# Fitting a nanobody to a sugar epimerase

How does a binder grip a surface where greasy side chains, exposed backbone and charges of both signs lie side by side? Covering the nonpolar parts is generally favorable, but polar groups buried along the way need new partners to replace water. That is the problem posed by this site on dTDP-4-dehydrorhamnose 3,5-epimerase from Gammaproteobacteria.

The target sequence, possibly one domain of the enzyme: MAGIDLPFVQDNHSRSSESVLRVLHFQKTKPQGKLVRVVRGEVFDAIVDIRKGSSTYGQWIGVTLSEENKSQLWVSPRLAHGFAVLSDTADFEYKCKGYYDPSDEGGLIWNDPDVGVEWPTGIEPI

The starting binder, a 125-residue nanobody: QVQLVESGGGSVQAGGSLRLSCAASGQTDYLQTMGWFRQAPGKEREGVAALRMISGRTYYADSVKGRFTVSLDNAKNTVYLQMNSLKPEDTALYYCAASWYASGEVLEPEEYDYWGQGTQVTVSA

Computed backbone of the complex, before any changes:
Amino acid sequence: MAGIDLPFVQDNHSRSSESVLRVLHFQKTKPQGKLVRVVRGEVFDAIVDIRKGSSTYGQWIGVTLSEENKSQLWVSPRLAHGFAVLSDTADFEYKCKGYYDPSDEGGLIWNDPDVGVEWPTGIEPI
Amino acid sequence: QVQLVESGGGSVQAGGSLRLSCAASGQTDYLQTMGWFRQAPGKEREGVAALRMISGRTYYADSVKGRFTVSLDNAKNTVYLQMNSLKPEDTALYYCAASWYASGEVLEPEEYDYWGQGTQVTVSA
């Protein structure tokens, strides 16, 4: 695993249908890093830098992950993360540094005008 | 946990000015919005002004546009509400609020996770 120094503590596999999440998520006090890949289907992943004081504060990037391109995305701790499933369904595999705590979650609405993520067209939020 | 403490309320004659302060403490690093709300006797709590932390964008209820200004001092984790040209209908208990969630509905009370105890503003005719 190139560029990853810390131990992963969780492995996850999940399946999602065509949609975009309504919220880009982050953890407030227990930040979590994620290594994400798509094992079936295609997704557009977006991450937003919400670290106050960062040189890229408020900026976003989008990356298409698919079974065909085999790309992986490292979502650094303290970044907000969301995705749009572009295929009918998609199967994710992801490894986490730090455990997920749903009570520690904050978020940004997917179409936040102050961030301006450019999502692929025709996708309905969920 | 986030705690919000308002100050700066008081009594003033119509046409006067007041400046409210809201000091935030605790786990404030990733707050997404902070805002000011008010509640007059017998009325529902309503949004007055809000600030989106990531961009500095400000939002105002139509009733206060041009008269009120919300601002942020990041070093002190303090949000201010400068209220000018005050009218008797501005009389209310003013609350500071904050959220870890950002949506397009920044003047809606339901968006906010944390609330202060309020500071009274009274505007005499």

Numbering runs sequentially along each chain, not by an antibody scheme. All structures and changes in binding here are predictions, not measurements. Each mutant is compared with the parent, the best design up to that point.

## Y101W

What happens when CDR3's Tyr101 becomes tryptophan? The mutant scores above the starting design and becomes the parent. Tyrosine rests on the target's Val23 and Gly107, while tryptophan also covers His25, Glu105 and Gly106. Glycines leave a strand's backbone exposed, which probably suits a broad, flat ring.

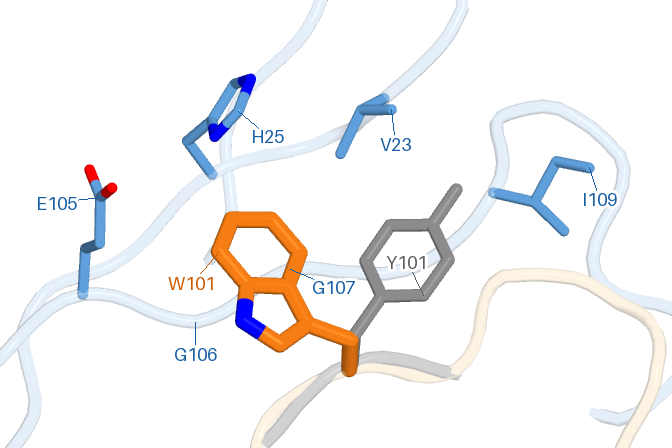
Y101W near the target's Val23, His25 and Glu105 to Gly107, with the old side chain gray, the new one orange and target residues blue. Dashes in these pictures mark polar contacts in a single prediction; the discussion ignores those that don't recur across predictions.

## W100N

Can asparagine replace the neighboring Trp100? The mutant scores level with the parent, which stays. Both residues lie against the target's Lys28 and form a backbone-to-backbone hydrogen bond with its Gly107, so the large ring appears dispensable.

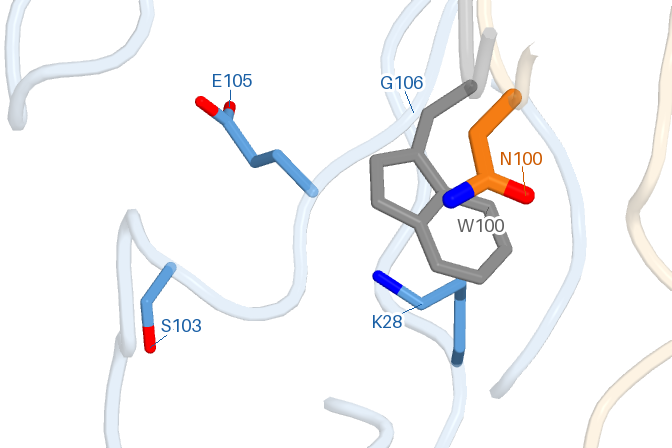
W100N beside the target's Lys28, Ser103, Glu105 and Gly106.

## Y30R and R52K

How does arginine at CDR1 position 30 fare alongside lysine at CDR2 position 52? The pair scores below the parent and is dropped. Tyr30 hydrogen-bonds to the target's Arg78, whereas Arg30 bonds to the backbone of Lys28 and puts a positive charge near Arg78. The binder's Lys52 keeps the salt bridge to the target's Asp112 but loses contact with Asp114. Charge repulsion, lost packing or both could be responsible.

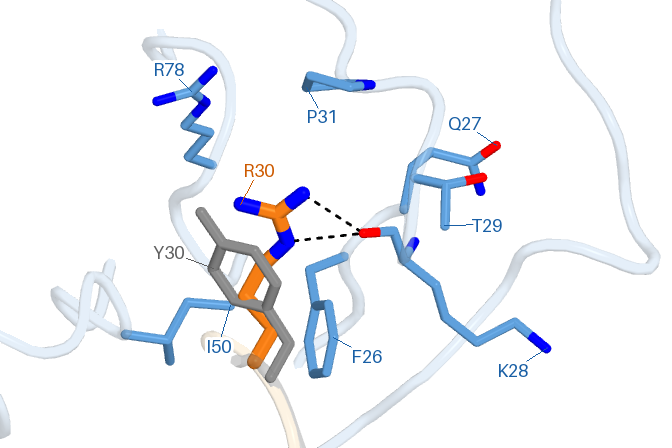
Y30R among the target's Phe26, Lys28, Ile50 and Arg78.

## Q27F

What does phenylalanine do in place of CDR1's Gln27? The score hardly moves, and the parent stands. Glutamine only grazes the target's Thr29, while the ring settles against Lys28 and Thr29. Covering this polar loop seems to earn little.

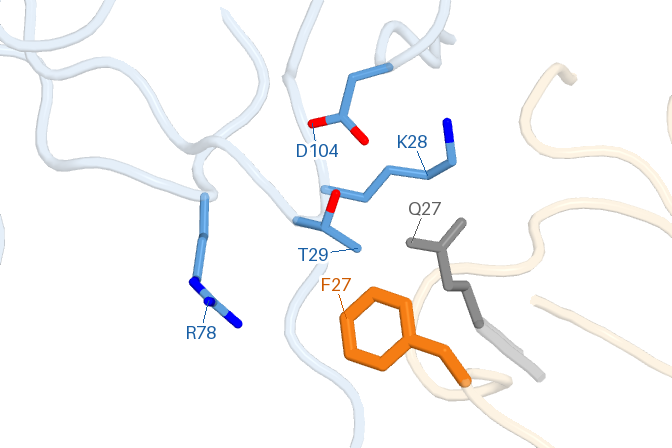
Q27F near the target's Lys28, Thr29, Arg78 and Asp104.

## M53W, W101R and E105L

What comes of changing CDR2's Met53 together with CDR3's Trp101 and Glu105? The mutant scores below the parent and is set aside. It cannot be placed reliably on the target, so its contacts are unknown. In the parent, Met53 brushes the target's Lys52 and Tyr57, and the binder's Glu105 has no stable partner. Losing the well-packed Trp101 is a plausible cause, but the swaps cannot be separated.

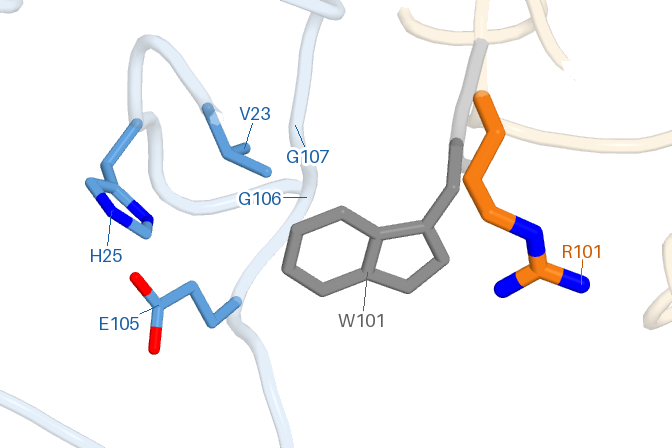
W101R with the target's Val23, His25 and Glu105 to Gly107.

## W100R

How does arginine do at CDR3 position 100? It scores about even with the parent and is not kept. It retains tryptophan's contacts with the target's Lys28 and Gly107 and adds hydrogen bonds to the backbone of the target's Ser103 and Glu105. Those bonds may only repay the cost of shedding water, and the binder's Arg52 also loses its packing against Asp114.

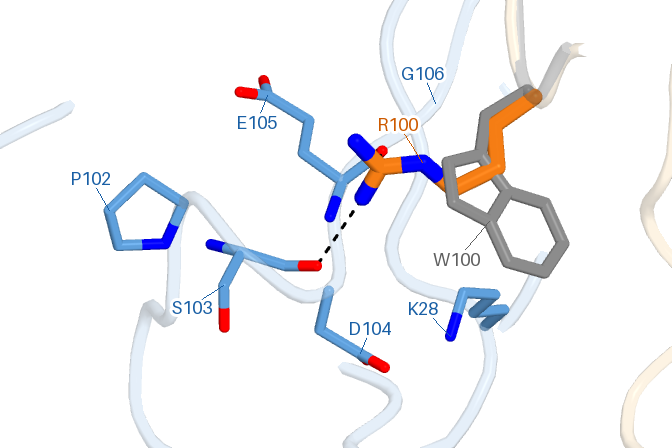
W100R beside the target's Lys28 and Pro102 to Gly106.

## W100S

And serine at the same position? This mutant scores above the parent and replaces it. The contacts with the target's Lys28 and Gly107 persist. Elsewhere, the binder's Tyr114 gains a hydrogen bond to Lys28, while its Tyr30 stops packing against Ile50 and Arg78. A very small residue may let the loops resettle, though the contacts do not clearly explain why serine helps when asparagine does not.

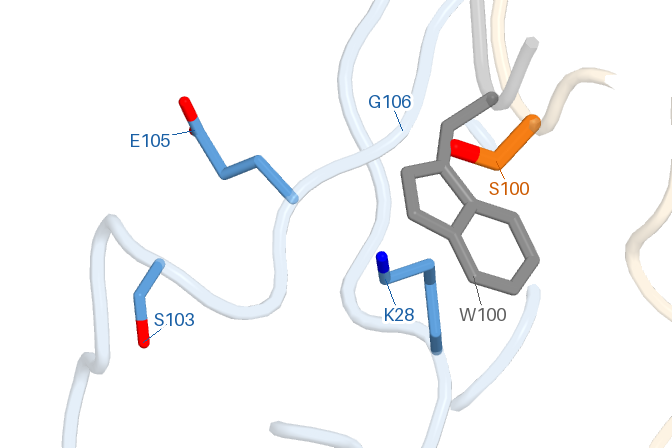
W100S beside the target's Lys28, Ser103, Glu105 and Gly106.

## M53P and S103M

What about proline at CDR2 position 53 with methionine at CDR3 position 103? Together they score above the parent, and both carry forward. Ser103 scarcely reaches the target's Ile109, but methionine lies against Val23 and Ile109, a natural match for its flexible, nonpolar chain. Pro53 only skims the target, as Met53 does, yet its neighbor Ile54 gains a backbone hydrogen bond to the target's Tyr57. Better packing, a reshaped CDR2 or both could account for the gain.

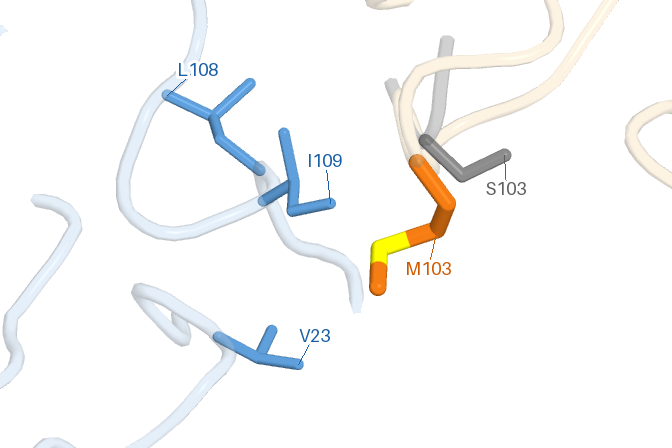
S103M with the target's Val23, Leu108 and Ile109.

## D29G and S100K

What follows from glycine at CDR1 position 29 plus lysine at CDR3 position 100? The mutant scores far below the parent and is discarded. No dependable binding pose emerges. In the parent, Asp29 lightly touches the target's Ile50 and Lys52, and Ser100 pairs with the backbone of Gly107. Glycine might loosen CDR1, or lysine might fit poorly, although arginine's earlier tolerance at 100 argues against blaming charge alone.

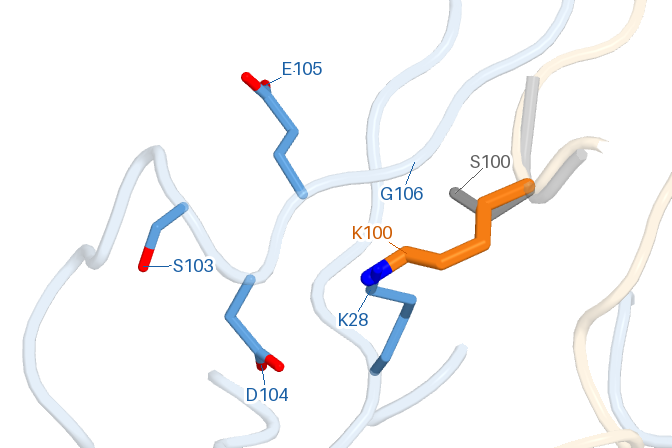
S100K, with the mutant laid onto the earlier design's pose, near the target's Lys28 and Ser103 to Gly106.

## Y59L

Can leucine stand in for CDR2's Tyr59? The two score much the same, so the parent stays. Tyrosine's hydrogen bond to the target's Asp114 disappears, and leucine finds no lasting contact. The bond may be redundant, since the binder's Ser55 and Arg57 also engage that aspartate.

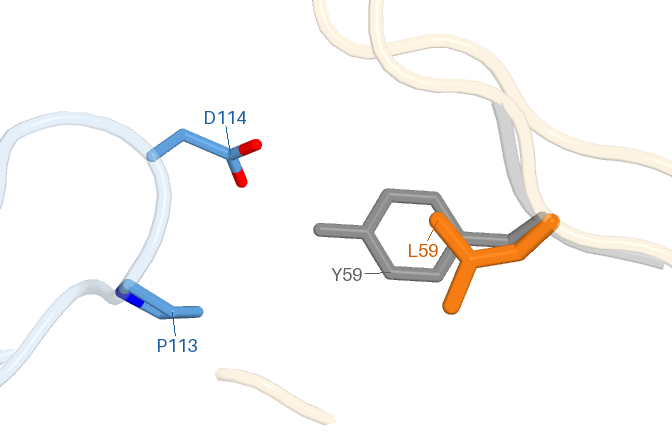
Y59L near the target's Pro113 and Asp114.

## D29E

Does lengthening CDR1's Asp29 to glutamate matter? The score is essentially unchanged, and the swap is left behind. Either acid makes only glancing contact with the target's Ile50 and Lys52, so the added reach yields no salt bridge.

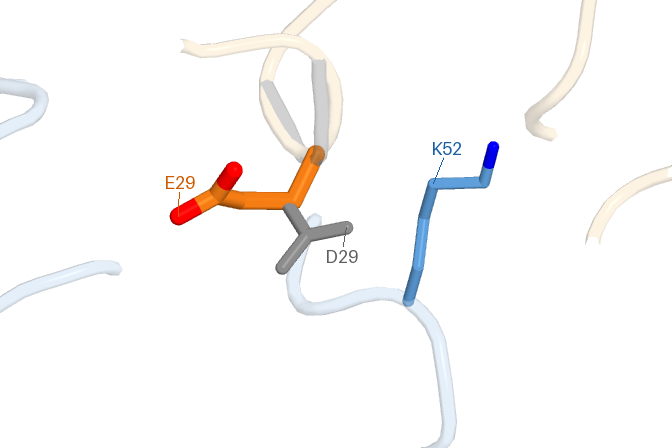
D29E near the target's Lys52.

## Q32L and S99A

What do leucine at CDR1 position 32 and alanine at CDR3 position 99 bring? The mutant scores on a par with the parent and is not adopted. Gln32 contacts the target's Phe26 and Leu108, while leucine contacts Phe26 and Ile50, trading one nonpolar neighbor for another. Neither residue at 99 holds a contact. The binder's Asp29 gains a salt bridge to Arg78, but its Tyr30 loses a hydrogen bond to the backbone of Lys28, so gains and losses may cancel.

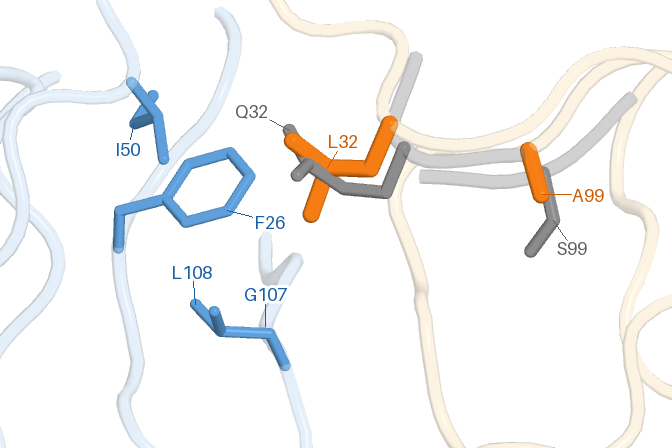
Q32L and S99A with the target's Phe26, Ile50, Gly107 and Leu108.

## D29W, Q32L and Y59L

What if tryptophan at CDR1 position 29 joins the leucines at 32 and 59? The trio scores above the parent and takes its place. Where aspartate hardly touches, Trp29 nestles against the target's Lys28, Ile50, Arg51 and Arg78, and forms a backbone-to-backbone hydrogen bond with Lys52. Aromatic rings suit the long stems and positive tips of such basic residues. Leu32 again meets Phe26 and Ile50, and Leu59 again gives up the bond to Asp114. Both leucines appeared in neutral mutants, making Trp29 the likeliest contributor, though it is never tested alone.

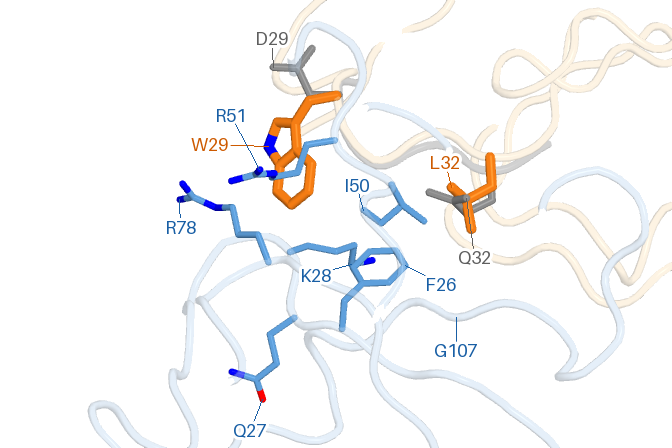
D29W and Q32L among the target's Phe26, Lys28, Ile50, Arg51 and Arg78.

## D113S

What is the effect of turning CDR3's Asp113 into serine? The mutant scores far below the parent and is dropped. Aspartate only just reaches the target's Lys28, and serine has no stable contact, which hardly explains so large a fall. The acid may support CDR3's shape or offset the positive charge nearby.

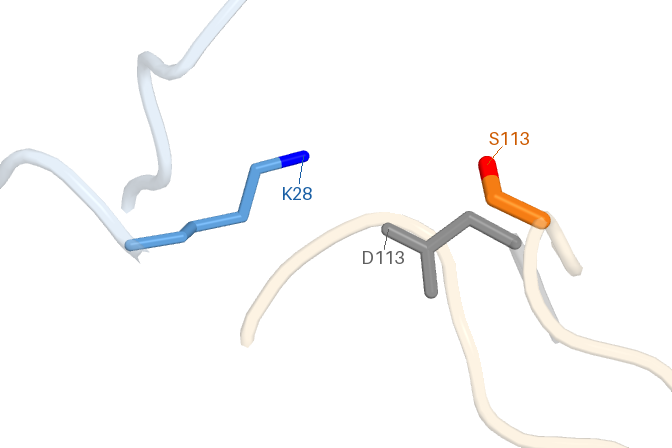
D113S near the target's Lys28.

## W101H

Can histidine do the job of CDR3's Trp101? It scores far below the parent, so tryptophan stays. The packing against the target's His25 and Glu105 to Gly107 vanishes, as does the bond from the binder's Tyr114 to Lys28. The smaller, more polar ring apparently cannot hold this surface, consistent with tryptophan also beating tyrosine.

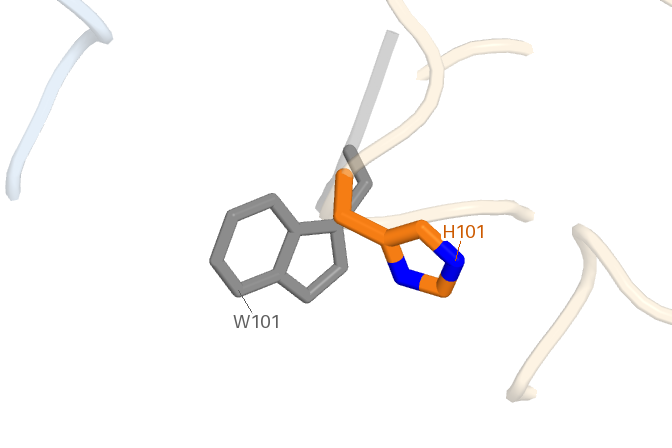
W101H, with the old binder laid onto the new pose and no target residue close enough to draw.

## Y114E

How does glutamate fare in place of CDR3's Tyr114? The mutant scores close to the parent, which is retained. Tyrosine's hydrogen bond to the target's Lys28 is lost, and glutamate forms no lasting salt bridge despite its complementary charge. That bond seems to contribute little.

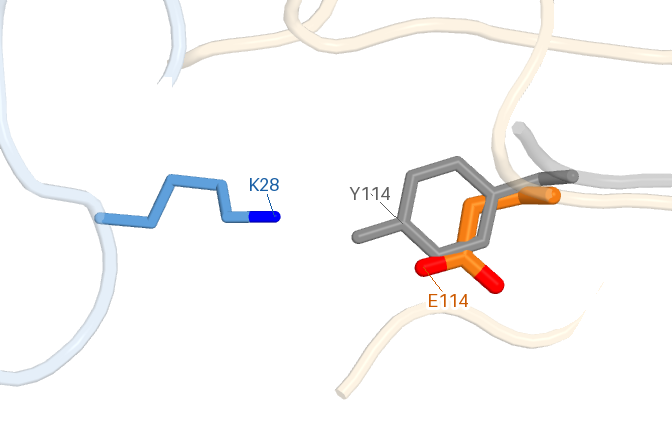
Y114E near the target's Lys28.

## Y30M, R52Y and M103Q

What does one swap in each CDR do, at positions 30, 52 and 103? The combination scores far below the parent and is discarded. Met30 preserves tyrosine's contacts with the target's Phe26 and Lys28. Tyr52, however, forfeits arginine's salt bridges to Asp112 and Asp114. Gln103 only brushes Val23 and Ile109, where methionine packs against both and Leu108. The changes at 52 and 103 are the likelier causes, in unknown proportion.

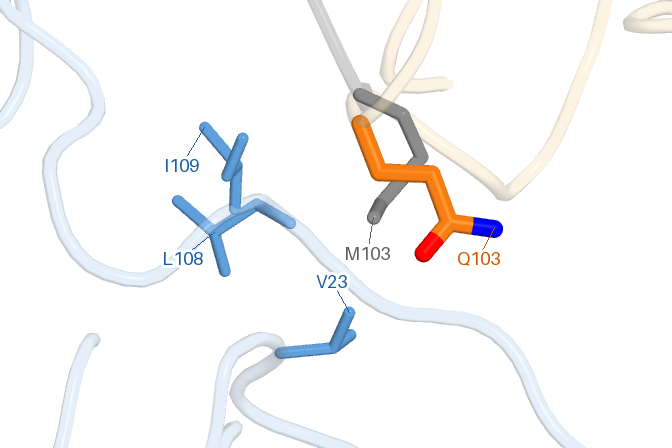
M103Q with the target's Val23, Leu108 and Ile109.

## What this target wants

The best design carries D29W, Q32L, M53P, Y59L, W100S, Y101W and S103M. It scores far above the start, with a confidently predicted interface.

Its sequence: QVQLVESGGGSVQAGGSLRLSCAASGQTWYLLTMGWFRQAPGKEREGVAALRPISGRTLYADSVKGRFTVSLDNAKNTVYLQMNSLKPEDTALYYCAASSWAMGEVLEPEEYDYWGQGTQVTVSA

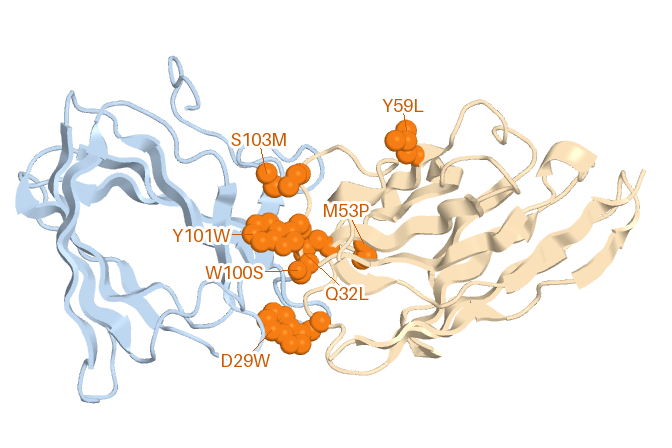
The final complex, with the target pale blue, the binder pale orange and side chains that differ from the start as orange spheres.

In CDR3, the predictions favor backbone pairing from positions 100 and 102 to the target's Gly107 and Ile109. Serine does best among the residues tried at 100, and tryptophan at 101, over the glycine-rich strand. A nonpolar chain at 103 appears to suit the target's Val23, Leu108 and Ile109.

In CDR1, they favor a large aromatic at 29 among the target's basic residues, with Tyr30 and Leu32 against Phe26. In CDR2, the favored design keeps Arg52, Ser55 and Arg57 facing the target's acidic Asp112 and Asp114, with Ile54 against Ile50 and Tyr57. The binder's positions 27, 59 and 114 tolerate the swaps tried.

The clearest changes to avoid, by these predictions, are shrinking the binder's Trp101 and replacing its Asp113 with serine, however peripheral that acid looks. Combined swaps also suggest caution about adding positive charge near the target's Arg78, replacing the binder's Arg52, or returning a polar side chain to 103.